Interviewer: The target is a DUF4926 domain-containing protein from Acidobacteriota.

Target sequence: MELPNKVLVYSQILGLSGTAGTLVDIRDEGCYELRLTSQGKLHVVLLPITQTGLVFAEAEPEVAPVESIER

Starting minibinder: SDYAEVEVELYIPVDGQPKKVAVWRMTLRAARMSSIRQHILAALENDPDVSPEVARRIIERYGLNVAIVIVIPEEDQ

Backbone model:
Amino acid sequence: MELPNKVLVYSQILGLSGTAGTLVDIRDEGCYELRLTSQGKLHVVLLPITQTGLVFAEAEPEVAPVESIER
Amino acid sequence: SDYAEVEVELYIPVDGQPKKVAVWRMTLRAARMSSIRQHILAALENDPDVSPEVARRIIERYGLNVAIVIVIPEEDQ
């Protein structure tokens, strides 16, 4: 898996339910390192892997290609 | 950017809700990001507003249930 990568973040610890962010690293301490922007400020967030859900959006670039997914 | 001065927040879940259980300011350097948890633990010994032993115990005891949030002020980006 190539990093960094765009994700949707699910965390009960932080109350996130599909929050958009960037997975920057998977750390040896057993945490995801994520970048989230809230209120115009960058947040670098370390969440334990076993308590965090990620949905990867690598097939969905920001400019919304529609050729293959809509069918 | 080196994140020269940042705010660090710790969260644990209490009754299914996020609870901020510590907040402090520290210097975080990009060159030291290879072990962010260890940088945070080491810096807690220098924070007069947070007992290093208490903050370290929170991170170690709740490691599978703690979130560490580093807020980067816009002037340090």

Designer: The structures and binding effects here are model predictions, so experiments might show something different.

Interviewer: The binder's Leu64, in a loop, grazes the target's Ile13, Pro48, Thr50 and Gln51. True or false: Leu64Asn weakens binding.

Designer: False. Predicted binding is far stronger, and this design becomes the reference, the best so far, on which further mutations are made. Asn64 only brushes Pro48 and Gln51, and binder Arg37 stops resting against target Glu29. A neutral polar side chain may suit this rim better than a poorly buried leucine.

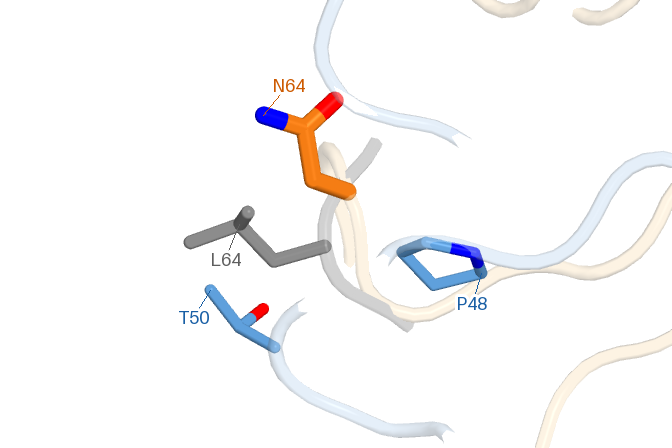
Leu64Asn near target Pro48 and Thr50, with the old side chain gray, the new one orange and target residues blue. Only one of the repeated predictions is pictured each time, with dashes for its possible hydrogen bonds; the discussion ignores those that don't recur across predictions.

Interviewer: The binder's Trp24 and Thr27, in strand 2, and Leu44, in helix 2, have no lasting target contact. With Trp24Phe, Thr27Met and Leu44Met, would it hold on more firmly?

Designer: No, less firmly, by prediction. None of the new residues engages the target, though Arg37 again lies against target Glu29. The cost may lie within the binder's own fold.

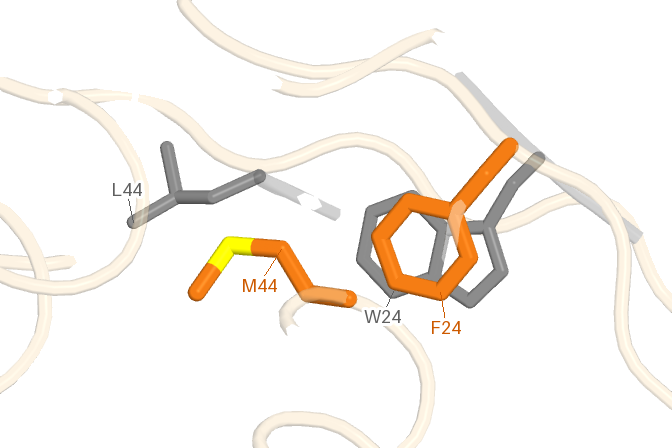
Trp24Phe and Leu44Met, with no target residue near enough to draw.

Interviewer: Gln17, in the binder's second strand, also lacks a steady target partner. Might Gln17Arg be expected to bind more poorly?

Designer: Yes, far poorer binding is expected. Arginine finds no steady partner either, so the contacts don't explain the loss.

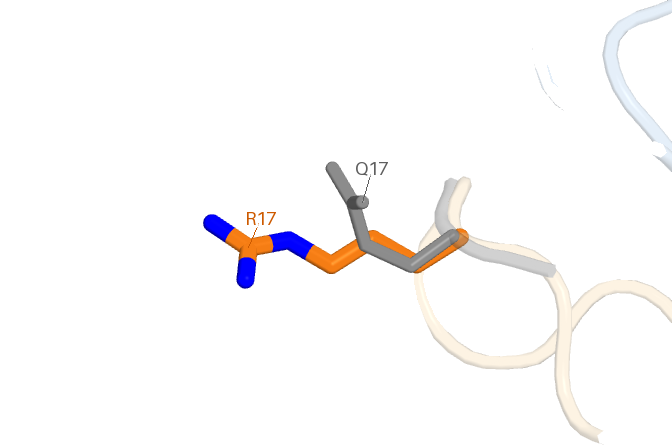
Gln17Arg, with no target residue in drawing range.

Interviewer: Binder Ile12, in strand 1, lightly touches target Ile13. Say whether Ile12Val raises binding.

Designer: It doesn't; it lowers predicted binding. Valine keeps that light touch, while binder Ile36 gains contact with target Arg27 and binder Gln38 gains a backbone hydrogen bond to target Glu29. Those gains don't account for a loss; perhaps the smaller side chain loosens the binder's core.

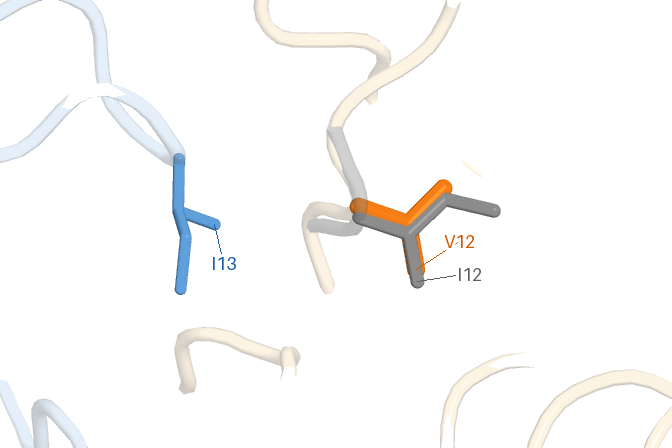
Ile12Val beside target Ile13.

Interviewer: Ile59, in the binder's third helix, makes no stable contact with the target. Is Ile59Arg harmful or helpful to the complex?

Designer: Very harmful, in the prediction. Arg59 doesn't engage the target either. Replacing a hydrophobic side chain with a charged one may disturb how the helix packs.

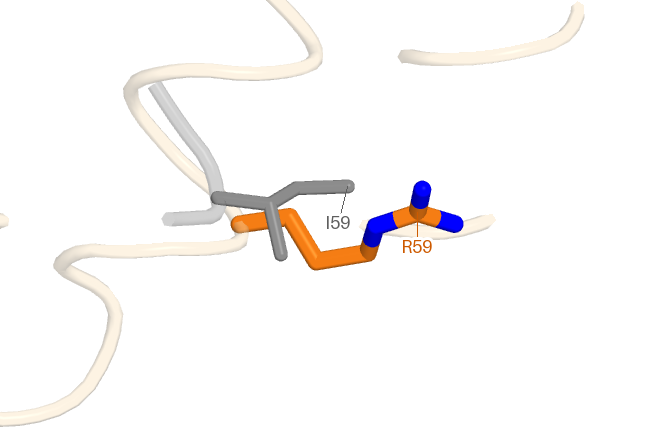
Ile59Arg, with no target residue close enough to show.

Interviewer: Binder Ile36, in helix 2, sits against target Cys31 and Leu46 and has a backbone hydrogen bond to Glu29. Binder Gln17 and Lys19, in strand 2, have no steady target partners. Is the design with Gln17Arg, Lys19Arg and Ile36Ser a downgrade from the reference?

Designer: Yes, a predicted downgrade. Arg17 grazes target Gln12, Arg19 stays unengaged, and Ser36 merely brushes target Arg27 and Glu29. Lost hydrophobic packing may matter, but Gln17Arg alone does more damage than all three, so the effects aren't easily separated.

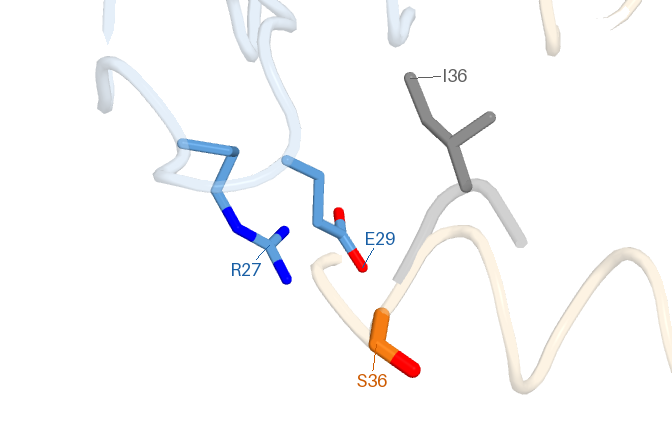
Ile36Ser near target Arg27 and Glu29, with the old binder laid onto the new pose.

Interviewer: In the binder's third strand, Val69 meets target Leu14, His43 and Val45, and Val71 meets His43. Binder Ile12 skims target Ile13. True or false: Ile12Leu, Val69Ile and Val71Glu together weaken binding.

Designer: True, predicted binding is far weaker. The binder can't be placed reliably, so its new contacts are unknown. Crowding at 69, charge at 71 or altered packing at 12 could each contribute.

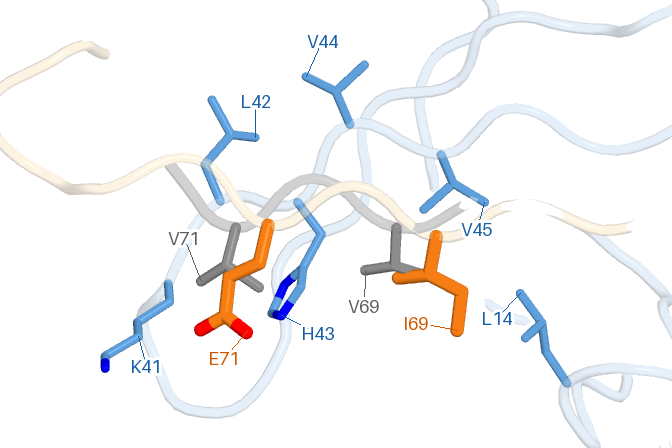
Val69Ile and Val71Glu with target Leu14 and Lys41 through Val45.

Interviewer: Ser35, in a binder loop, hydrogen-bonds to target Glu29. With Ser35Thr, would the binder hold on more firmly?

Designer: No, it is predicted to hold far less firmly. Threonine keeps a hydroxyl but loses steady contact with the target. Its extra methyl may disfavor the loop shape that allows the hydrogen bond.

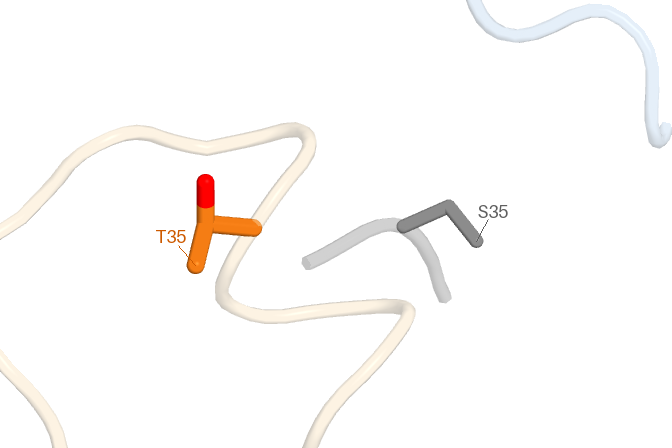
Ser35Thr, with the old binder laid onto the new pose and no target residue near enough to draw.

Interviewer: Binder Pro13, in strand 1, rests against target Ile13. Might Pro13Leu be expected to bind more poorly?

Designer: Yes, much poorer binding is expected. Yet leucine meets both Gln12 and Ile13 of the target, binder Arg37 lies against target Glu29, and binder Asn65 gains a hydrogen bond to target Gln51. Proline's backbone rigidity may be worth more than these added contacts.

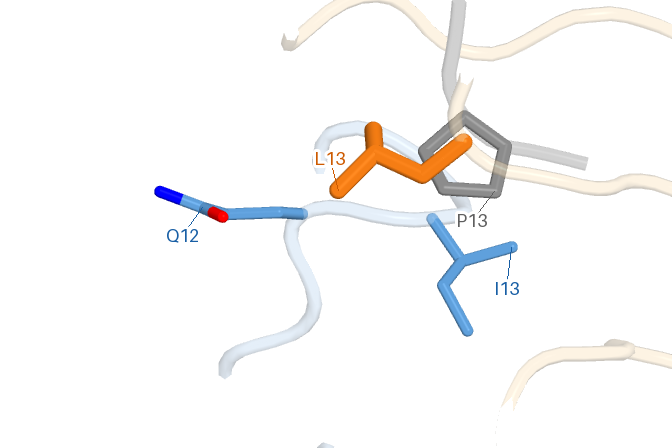
Pro13Leu beside target Gln12 and Ile13.

Interviewer: Binder Ile36 covers target Cys31 and Leu46, and both it and its helix neighbor Arg37 have backbone hydrogen bonds to target Glu29. Ile72, in binder strand 3, pairs its backbone with target Leu42 and contacts Leu42 and Val44. Say whether combining Ile36Trp, Arg37Tyr and Ile72Met raises binding.

Designer: It doesn't; computed binding falls sharply. Met72 keeps the old contacts, Tyr37 has no steady ones, and Trp36 lies on target Cys31 and Pro48. Losing the Leu46 contact and both Glu29 bonds may contribute, though no mutation is isolated.

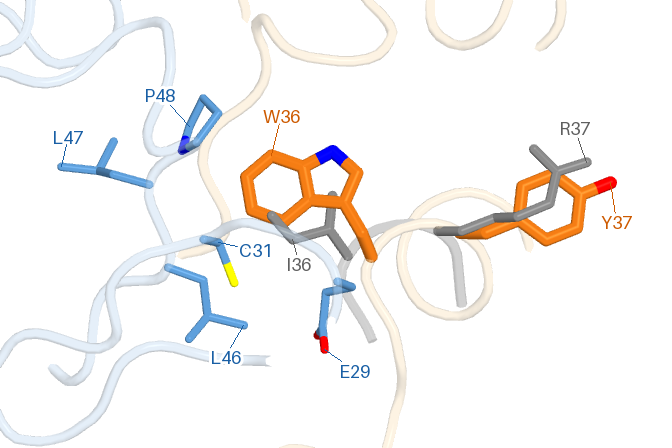
Ile36Trp and Arg37Tyr with target Glu29, Cys31 and Leu46 through Pro48.

Interviewer: Asn65, in a binder loop, leans on target Gln51. Is Asn65Asp harmful or helpful?

Designer: Strongly harmful to predicted binding. Asp65 only skims target Ile13 and Gln51. The side chains are similar in size, so the likely problem is the negative charge or the loss of the amide's hydrogen-bond donor.

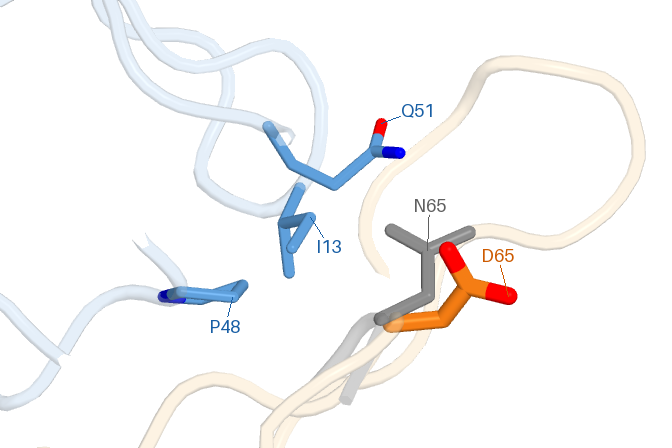
Asn65Asp near target Ile13, Pro48 and Gln51.

Interviewer: Binder Tyr11, in strand 1, lies against target Leu14. Should Tyr11Val be considered a downgrade from the reference?

Designer: Yes, a large predicted downgrade. Valine contacts target Ile13 and Leu14, while binder Arg37 and Val71 settle against target Glu29 and Lys41, respectively. A small branched side chain may be a poor substitute for the ring's broad surface.

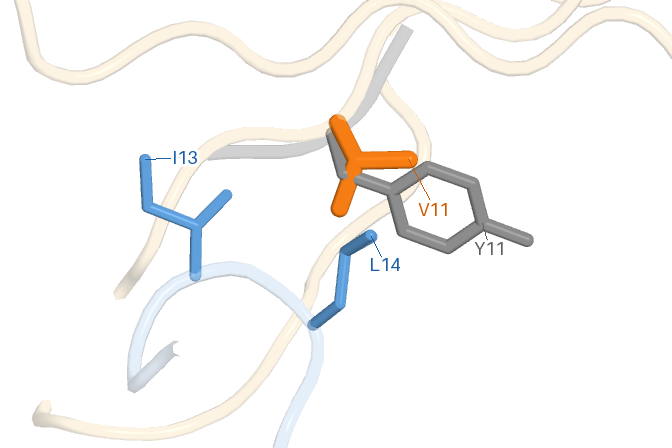
Tyr11Val beside target Ile13 and Leu14.

Interviewer: In the binder's loops, Asp15 and Pro73 lack steady target contacts, while Ser35 bonds to target Glu29. True or false: Asp15Gly, Ser35Thr and Pro73Glu together weaken binding.

Designer: True, modelled binding is far weaker. Gly15 and Glu73 remain unengaged, and Thr35 just grazes target Arg27 and Glu29. Ser35Thr is very damaging alone, so it could suffice to explain this.

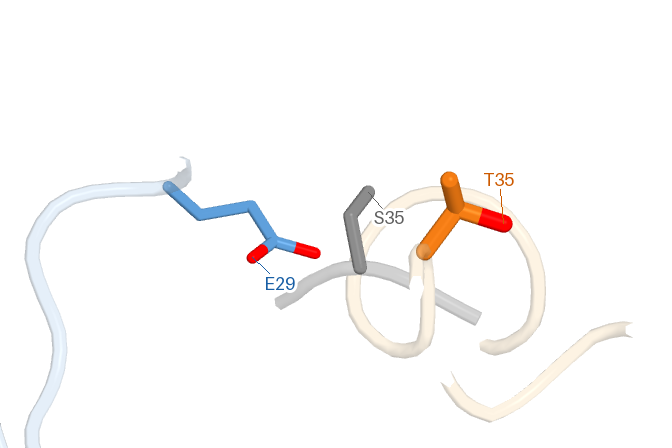
Ser35Thr near target Glu29, with the old binder laid onto the new pose.

Interviewer: The reference's Asn64 brushes target Pro48 and Gln51. With Asn64Asp, would the binder hold on more firmly?

Designer: No, far less firmly, according to the prediction. Asp64 lightly touches target Pro48, Thr50 and Gln51, and binder Arg37 again leans on target Glu29. Since asparagine beats both leucine and aspartate, this position seems to favor polarity without negative charge.

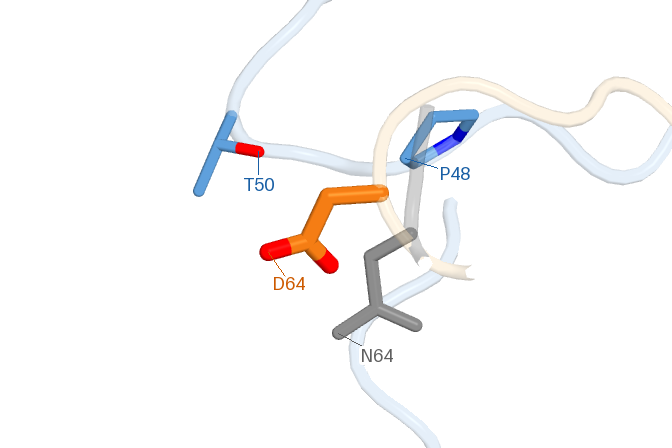
Asn64Asp near target Pro48 and Thr50.

Interviewer: Binder Arg32, in helix 1, has a backbone hydrogen bond to target Arg27, and Arg37 has one to target Glu29. Binder Val71 rests on target His43. Might a design with Arg32Met, Arg37Ser and Val71Ser bind more poorly?

Designer: No, it is predicted to bind better and becomes the reference. Met32 keeps the backbone bond and adds packing against target Val44. Ser37 has no steady target contact, and Ser71 skims target Leu42 and His43. The new hydrophobic contact may help, as may less positive charge near Arg27, but the credit belongs to the combination.

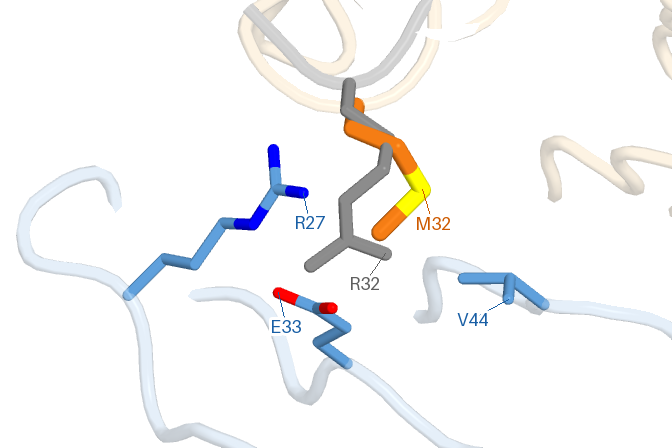
Arg32Met with target Arg27, Glu33 and Val44.

Interviewer: Binder Asn65 now hydrogen-bonds to target Thr50 and leans on Gln51. In strand 3, Ala67 nestles against target Ile13 and Leu14, while Ile70 contacts target Val44 and pairs with its backbone. Say whether combining Asn65Thr, Ala67Asn and Ile70Met raises binding.

Designer: It doesn't; predicted binding drops steeply, and no dependable arrangement of the complex emerges. A larger, polar residue at 67 may fit its hydrophobic neighbors badly, but the other mutations could also be responsible.

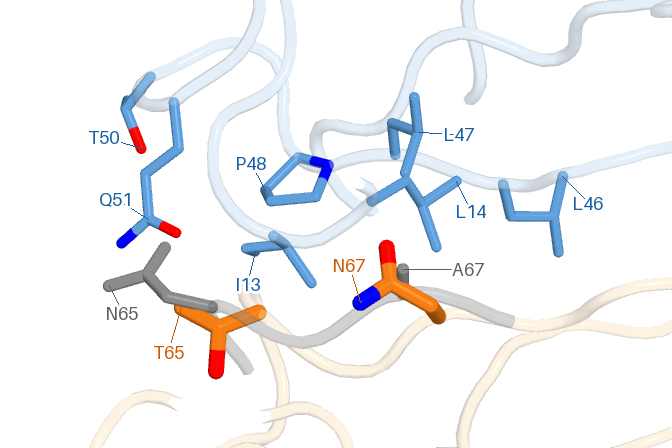
Ala67Asn and Asn65Thr with target residues including Ile13, Leu14, Thr50 and Gln51.

Interviewer: Which design is best overall?

Designer: The one carrying Leu64Asn, Arg32Met, Arg37Ser and Val71Ser. It is predicted to bind far better than the start, with a confidently modelled interface.

Its sequence is: SDYAEVEVELYIPVDGQPKKVAVWRMTLRAAMMSSISQHILAALENDPDVSPEVARRIIERYGNNVAIVISIPEEDQ

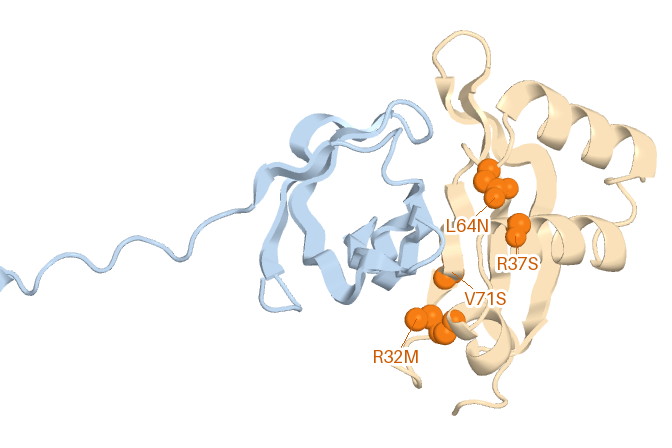
The whole final complex, with the target pale blue, the binder pale orange and side chains that differ from the start as orange spheres.

Interviewer: What does this target want from a binder?

Designer: The predictions favor a strand that pairs with the target's own, joining the backbones of binder Ile68, Ile70 and Ile72 to target Leu46, Val44 and Leu42. Hydrophobic packing surrounds it. Binder Tyr11, Pro13, Pro18, Ala67 and Val69 cover the patch around target Ile13 and Leu14, Ile36 lies on target Cys31, Leu46 and Pro48, and Met32 reaches target Val44.

At the edges, they favor backbone hydrogen bonds from binder Met32 and Ser34 to target Arg27, serine at 35 beside target Glu29, and neutral asparagines at 64 and 65 near target Thr50 and Gln51. Serines at 37 and 71 are supported only together with Met32.

They disfavor aspartate at binder positions 64 and 65, threonine at 35, valine at 11 or 12, and leucine at 13, even where contacts are added. They also disfavor arginine at 17 or 59, a reminder that positions without steady target contact still matter.